The target was deoxyuridine 5'-triphosphate nucleotidohydrolase from Pseudomonadota.

Target sequence: MKSVDLKILDARMREYLPAYATPGSAGLDLRACTEASLVIEPGQTVLVPTGLAIHIGDPRYAAMILPRSGLGHKHGIVLGNLVGLIDSDYQGQLMVSTWNRGTQPFTLDPMERLAQLVIVPVQQVAFNVVEDFDASERGAGGFGSTGRG

Starting nanobody binder, numbered sequentially along the chain: QVQLVESGGGSVQAGGSLRLSCAASGNISSIQVFGWFRQAPGKEREGVAALLTGGGRTYYADSVKGRFTVSLDNAKNTVYLQMNSLKPEDTALYYCAAVGADRQPDLFKAKDYDYWGQGTQVTVSA

Structure prediction before any mutation:
Amino acid sequence: MKSVDLKILDARMREYLPAYATPGSAGLDLRACTEASLVIEPGQTVLVPTGLAIHIGDPRYAAMILPRSGLGHKHGIVLGNLVGLIDSDYQGQLMVSTWNRGTQPFTLDPMERLAQLVIVPVQQVAFNVVEDFDASERGAGGFGSTGRG
Amino acid sequence: QVQLVESGGGSVQAGGSLRLSCAASGNISSIQVFGWFRQAPGKEREGVAALLTGGGRTYYADSVKGRFTVSLDNAKNTVYLQMNSLKPEDTALYYCAAVGADRQPDLFKAKDYDYWGQGTQVTVSA
Repeated sequence: MKSVDLKILDARMREYLPAYATPGSAGLDLRACTEASLVIEPGQTVLVPTGLAIHIGDPRYAAMILPRSGLGHKHGIVLGNLVGLIDSDYQGQLMVSTWNRGTQPFTLDPMERLAQLVIVPVQQVAFNVVEDFDASERGAGGFGSTGRG
Repeated sequence: QVQLVESGGGSVQAGGSLRLSCAASGNISSIQVFGWFRQAPGKEREGVAALLTGGGRTYYADSVKGRFTVSLDNAKNTVYLQMNSLKPEDTALYYCAAVGADRQPDLFKAKDYDYWGQGTQVTVSA
């Protein structure tokens, strides 16, 4: 099990700490750590605090903030940045860029589940700049390789 | 395409108070965060306070908690920094800043802010 440091920025979050619901769960709930309900108008993007910060500290991993399917599908509540990418050295509060792509106002209540956090392995790379690729059986024909024949 | 104009700087004795103002204009509906930064001579620019425009939640650096208050007047599109119990170490050039980009901002990192004012000087004498 990968260990990730968690800092509680709002004391209320002690009662709402993210946890995996089942052994197979990929995501951890993030909640709207707000004082009062927010109305998000159609087309509006609002930056919503979660009351939590993480520090991954290991560049082999990153986190992603993803929308909840129910909110996205039924209410048009998604992320303004589509996916929130959290670098391993980021230590600031996790924020949810919340975009109402729907046609109706949406009311976001305090502590409502808003998004989910997924920890993912990632690989940094260095580029070796080349003029051509080495030949392979597939070559440049990945999009219908028989078209040259 | 946001302009920020600070005012309210000046000189004050230790223990005194000042209120800084930052008038925002332009595409202000896109602003997600207002922040206050300061830079003392020979030091890095540091974040002191931030306000999220959605819901009005405020955040403060440890060095100013309990003494500084950030607030927003939506009708005037003006952000304020009320500075109480001022100390000589609060002497700095104070900047208003804003975030409008859809990314994960660290509220106290200057590099994460898109728009900046010109700064207003605060001098606190012993």

All structures and binding effects were computed rather than measured, so each outcome is a prediction.

Round 1 made the change Tyr59→Phe in the binder's CDR2. Predicted affinity: about level with the starting design, which was kept. Tyr59 had lain against target Gln93 and hydrogen-bonded to it. Without the hydroxyl, Phe59 lost that bond but touched both Gln93 and target Pro49, suggesting an even trade of polar for nonpolar contact.

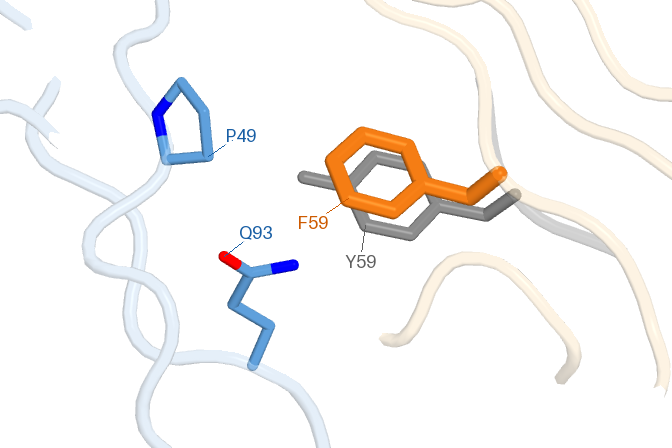
Tyr59→Phe beside target Pro49 and Gln93, with the old side chain gray, the new one orange and target residues blue. Each close-up shows one of several predicted models, with close polar atoms joined by dashes; the text follows the consensus of the predictions, so the two can differ.

Round 2 combined Phe34→Met in CDR1 with Arg57→Phe in CDR2. With this pair, the binder ended up with better predicted binding, and both changes were carried forward. Arg57 had formed salt bridges with target Asp10 and Glu35 and a hydrogen bond to the Cys33 backbone, but sat near the like charge of target Arg12. Phe57 instead rested on target Thr34 and Pro49. In CDR3, Pro105 shifted from target Leu47 to Met95, and Asp106 met target Gly92. Binder position 34 had no steady contact in either form, so ring packing and relief of repulsion at 57 seemed the likelier explanation, though neither change was isolated.

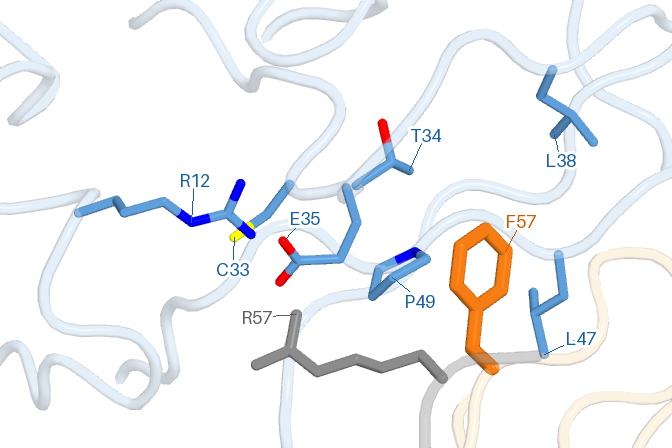
Arg57→Phe among target Arg12, Cys33, Thr34, Glu35 and Pro49.

Round 3 reconsidered Tyr59→Phe, which now improved predicted binding and joined the best design so far. In this background Tyr59 only grazed target Pro49 and Gln93, whereas Phe59 settled against both. Unlike in round 1, there was no hydrogen bond to give up, which may explain why the same change fared differently.

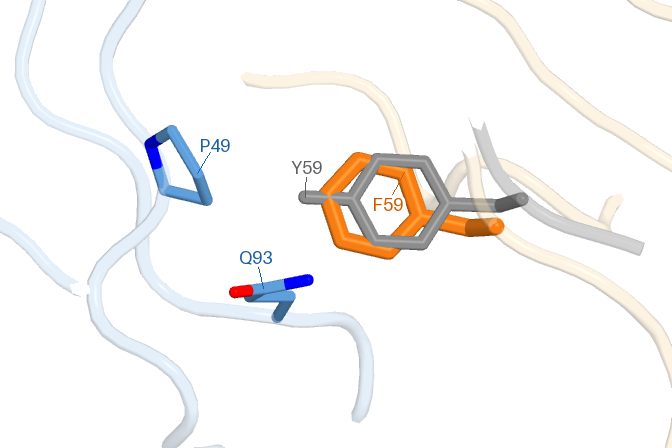
Tyr59→Phe with target Pro49 and Gln93.

Round 4 tried Leu52→Val in CDR2. Predicted affinity: a decline from the best design so far, so leucine stayed. Leu52 had spanned Leu47 and Met95, two hydrophobic residues on target strands, while the shorter valine reached only Leu47. Binder Gln32 also lost its hydrogen bond to the Leu47 backbone, and binder Leu107 came off Met95. The patch appeared to need leucine's reach.

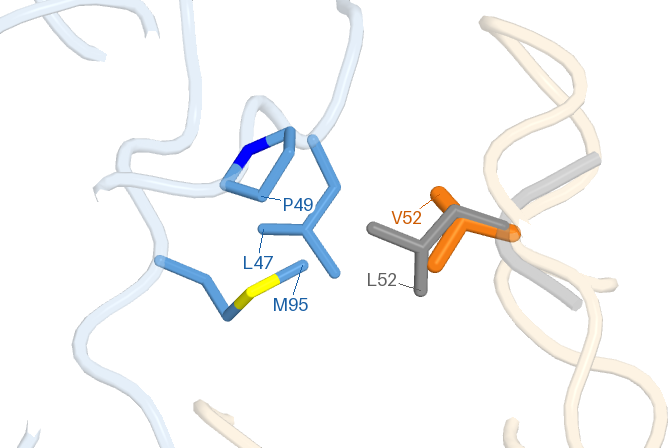
Leu52→Val near target Leu47, Pro49 and Met95.

Round 5 paired Phe57→Arg with Pro105→Val in CDR3. The binder ended up binding far worse in the prediction, and neither was kept. Phe57 had covered target Thr34 and Pro49, while Pro105 had touched target Met95 and hydrogen-bonded through its backbone to target Tyr90. The variant could not be placed reliably, leaving its contacts unknown. Replacing the ring with a charge may have hurt, but the two effects could not be separated.

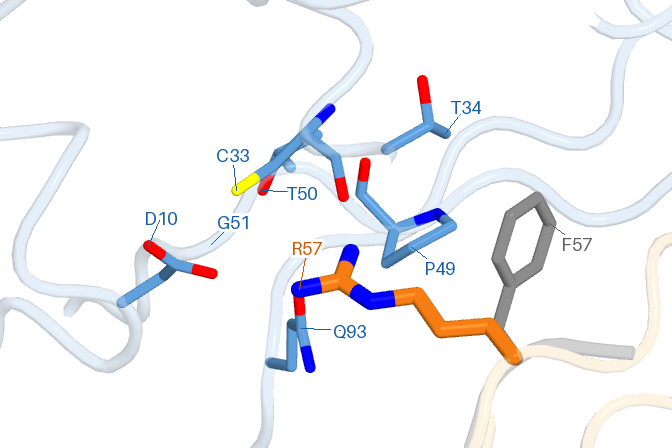
Phe57→Arg, overlaid on the earlier design's pose, near target Asp10, Thr34 and Pro49.

Round 6 considered Leu52→Ile, Gly55→Ser, Phe59→Met and Pro105→Ser, which together sharply worsened predicted binding and were dropped. No dependable pose emerged. Binder Gly55 had only skimmed target Leu38 and Val46, but the other three residues had between them covered target Leu47, Pro49, Gln93 and Met95. Reshaping so much of this largely nonpolar contact at once plausibly spoiled the fit.

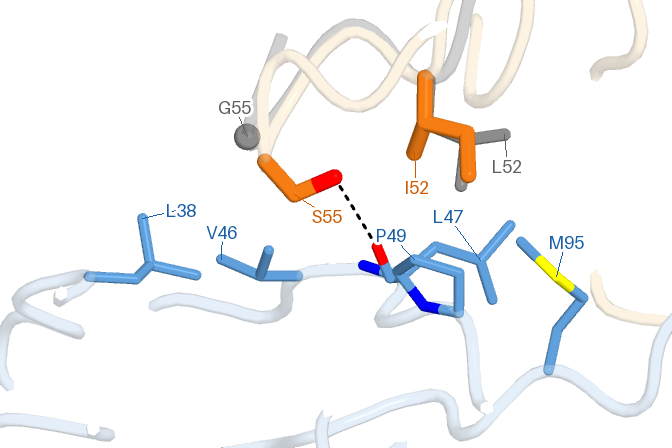
Leu52→Ile and Gly55→Ser with target Leu38, Val46, Leu47, Pro49 and Met95.

Round 7 introduced Gln32→Glu, Leu52→Phe, Phe57→Asp and Leu107→Trp. Predicted affinity: a large decline, and the set was discarded. Previously, Gln32 had hydrogen-bonded to the target backbone at Thr45 and Leu47, the two binder leucines had shared target Met95, and Phe57 had lain on target Thr34 and Pro49. The new binding geometry was uncertain. Carboxylates are costly to bury and larger rings need room, so either could have contributed.

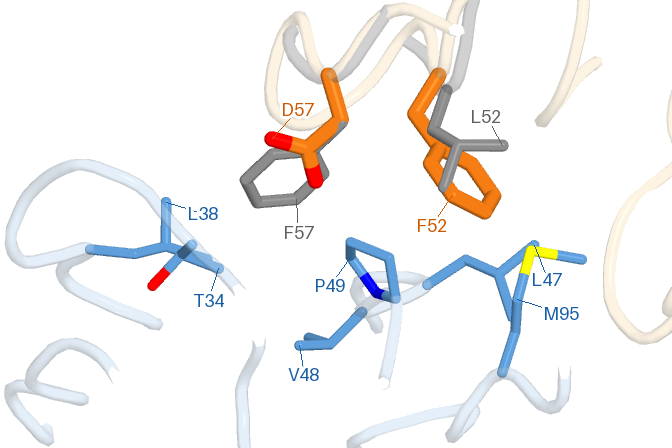
Phe57→Asp and Leu52→Phe, overlaid on the earlier design's pose, with target Thr34, Leu47, Pro49 and Met95.

As for round 8's Arg103→Asn in CDR3, the binder was predicted to bind about as well as before, and the change was not adopted. Arg103 had lacked a steady partner, whereas Asn103 touched target Asn81 and hydrogen-bonded to it. Amides pair readily, but the new bond may only have repaid the cost of shedding water.

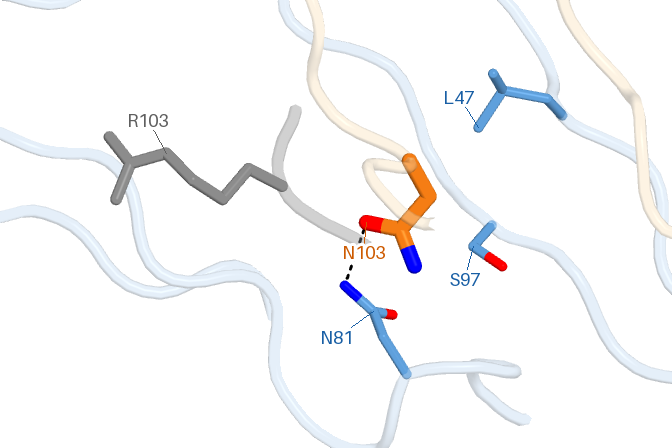
Arg103→Asn near target Leu47, Asn81 and Ser97, with the old binder overlaid on the new pose.

Round 9 considered Asp102→Lys, Arg103→Asn, Pro105→Val and Asp114→Glu, all in CDR3, which improved predicted binding and were carried forward together. Asn103 again bonded to target Asn81 and now lay against Gly84. Val105 kept the backbone hydrogen bond to target Tyr90 but lacked proline's contact with Met95. Lys102 merely brushed target Leu47, and binder position 114 still had no steady contact.

The unchanged binder Gln104 gained hydrogen bonds to both the side chain and backbone of target Asp87. Meanwhile, binder Gln32 lost its bond to target Leu47, and binder Leu107 eased off Met95. A better fit of CDR3 to the target's polar loop residues may have outweighed those losses, though no single change could be credited.

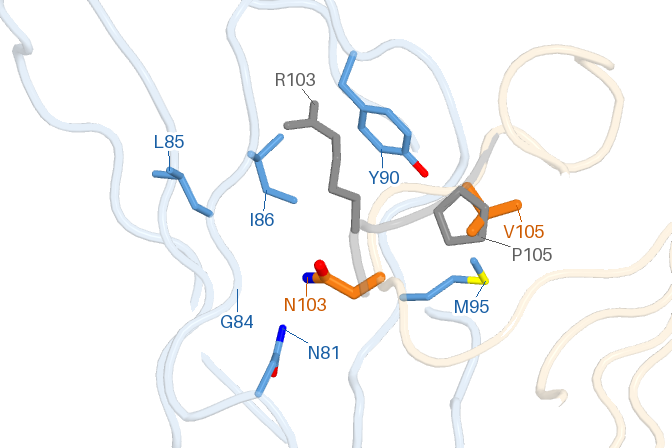
Arg103→Asn and Pro105→Val near target Asn81, Gly84, Tyr90 and Met95, with the old binder overlaid on the new pose.

Round 10 tried Val105→Glu and Asp106→Gln. Predicted affinity: far below the best design so far, which stood. Binder position 105 kept its backbone bond to target Tyr90, position 106 stayed against target Gly92, and contacts were added elsewhere, including binder Phe57 with target Leu38. The contacts did not explain the drop, although partly burying the glutamate's charge was one possible cost.

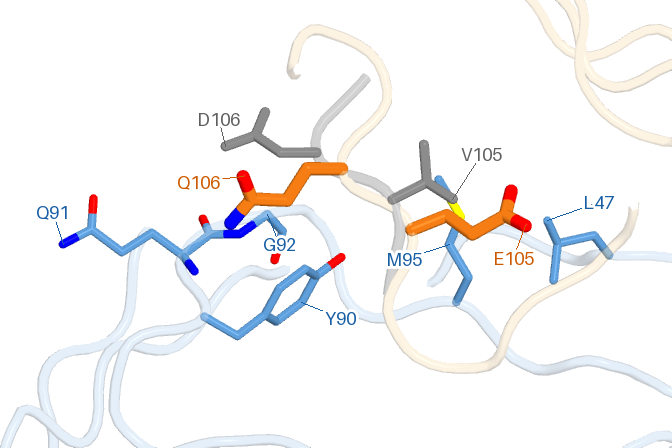
Asp106→Gln and Val105→Glu beside target Tyr90, Gln91, Gly92 and Met95.

Round 11 brought Gly54→Ala, Phe57→Asn, Asn103→Gly and Leu107→Ile. The binder ended up with weaker predicted binding, and none was retained. Ala54 and Ile107 made firmer contact with target Val46 and Met95, respectively. However, Asn57 kept target Pro49 without Thr34, and Gly103 had no side chain to bond with target Asn81. Binder Gln104 also exchanged its bonds to target Asp87 for one to the Met95 backbone, and binder Leu52 moved from Met95 to Pro49. The gains apparently fell short of the losses.

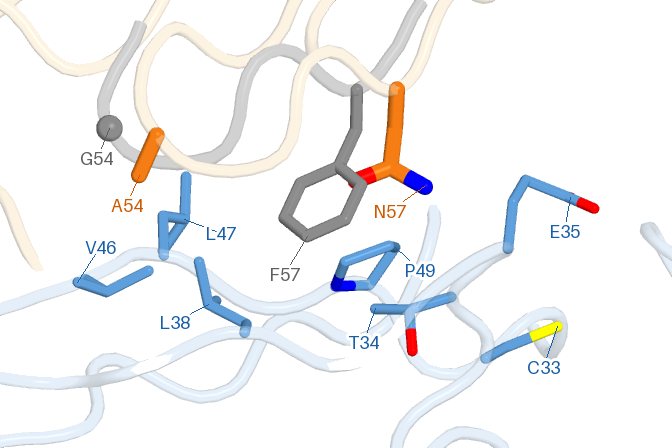
Phe57→Asn and Gly54→Ala with target Thr34, Leu38, Val46 and Pro49.

Round 12 considered Gly54→Ile and Asp106→His, which greatly weakened modelled binding and were set aside. Ile54 pressed against target Val46, which glycine had hardly reached, and His106 preserved the contact with target Gly92. These contacts offered no clear cause. Loss of glycine's backbone freedom or of aspartate's charge remained possible explanations.

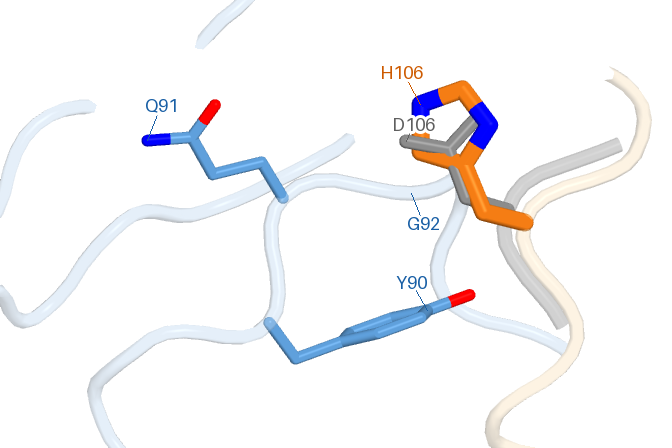
Asp106→His beside target Tyr90, Gln91 and Gly92.

Round 13 combined Leu52→Phe, Phe57→Trp, Asn103→Val and Asp106→Tyr. Predicted affinity: a decline, leaving the best design so far unchanged. The larger rings reached more of the target: Phe52 added Pro49, Trp57 added Leu38, Val46 and Val48, and Tyr106 added Tyr90 and Gln91, with a hydrogen bond to the latter's backbone. Val103 touched target Asn81 and Ser97 but lost asparagine's hydrogen bond, and binder Gln104 lost both bonds to target Asp87. As in round 11, extra packing seemed a poor substitute for this polar network.

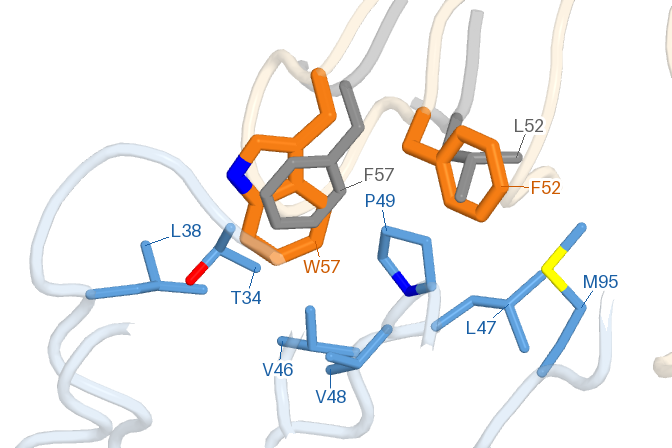
Phe57→Trp and Leu52→Phe among target Thr34, Leu38, Val46, Leu47, Val48, Pro49 and Met95.

As for round 14's Phe59→Leu and Asp106→Thr, the binder ended up with much poorer predicted binding, and both were rejected. Phe59 had rested on target Pro49 and Asp106 on target Gly92, but the variant found no trustworthy placement. Aromatic faces stack well on proline, so losing the ring may have mattered, as may threonine's branching beside the target loop.

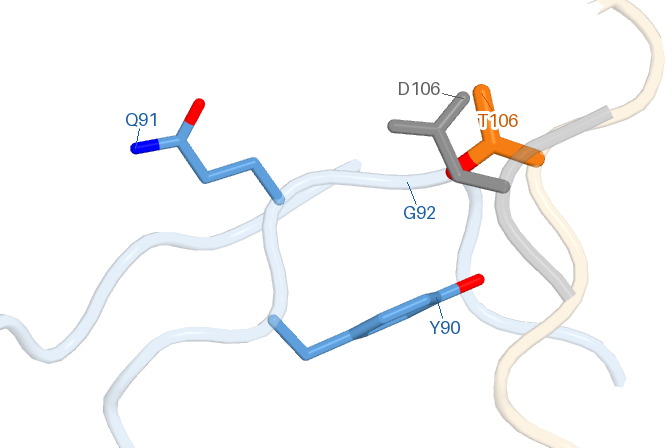
Asp106→Thr with target Tyr90, Gln91 and Gly92.

Round 15 considered Val33→Thr in CDR1 and Leu52→Lys, which made predicted binding far worse and were not kept. Val33 had made only glancing contact with target Leu47, while Leu52 had bridged Leu47 and Met95. The new pose was too uncertain to read, but a charge facing that hydrophobic pair seemed the likelier problem.

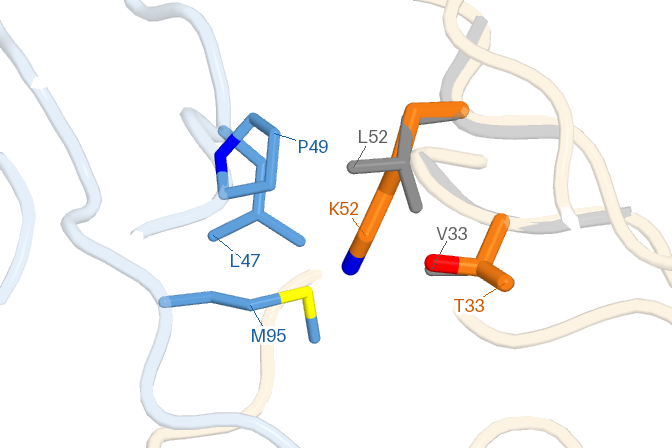
Leu52→Lys and Val33→Thr, overlaid on the earlier design's pose, near target Leu47, Pro49 and Met95.

Round 16 tried Phe57→Leu and Phe59→Asp. Predicted affinity: a steep decline, so both phenylalanines stayed. Both rings had contacted target Pro49, with Phe57 also reaching target Thr34. No reliable arrangement was found for the variant, perhaps because it removed both aromatic faces and put a charge beside a nonpolar residue.

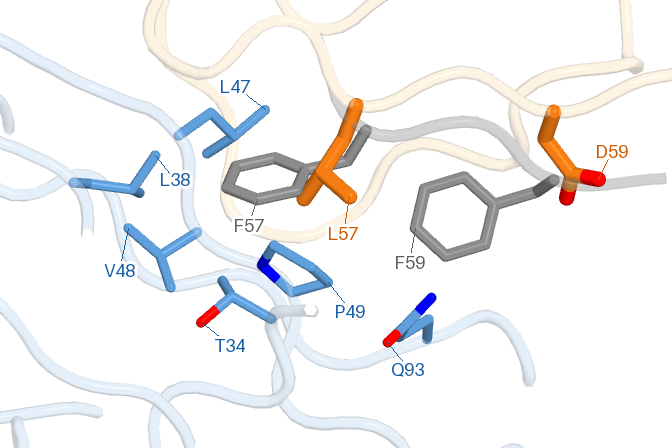
Phe57→Leu and Phe59→Asp near target Thr34, Pro49 and Gln93.

The best design overall came from round 9 and carried Phe34→Met, Arg57→Phe, Tyr59→Phe, Asp102→Lys, Arg103→Asn, Pro105→Val and Asp114→Glu. It was predicted to bind far better than the start, with a confidently modelled interface.

Final sequence: QVQLVESGGGSVQAGGSLRLSCAASGNISSIQVMGWFRQAPGKEREGVAALLTGGGFTFYADSVKGRFTVSLDNAKNTVYLQMNSLKPEDTALYYCAAVGAKNQVDLFKAKDYEYWGQGTQVTVSA

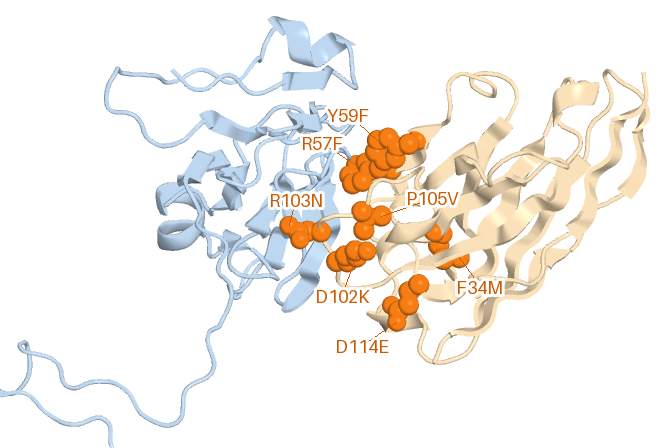
The final complex, with the target pale blue, the binder pale orange and side chains that differ from the start as orange spheres.

On the target's strands, the predictions favored hydrophobic CDR2 side chains: leucine at binder position 52 to span Leu47 and Met95, and phenylalanines at 57 and 59 against Pro49. Toward the target's loops they favored CDR3 hydrogen bonds, from the amides of binder Asn103 and Gln104 to Asn81 and Asp87, and from the Val105 backbone to Tyr90. Binder Asp106 sat against target Gly92, and every variant replacing it fared worse, though always with other changes present. The predictions disfavored shortening Leu52, along with combinations that put charges at binder positions 52, 57 or 59 or traded the Asn81 and Asp87 bonds for more packing.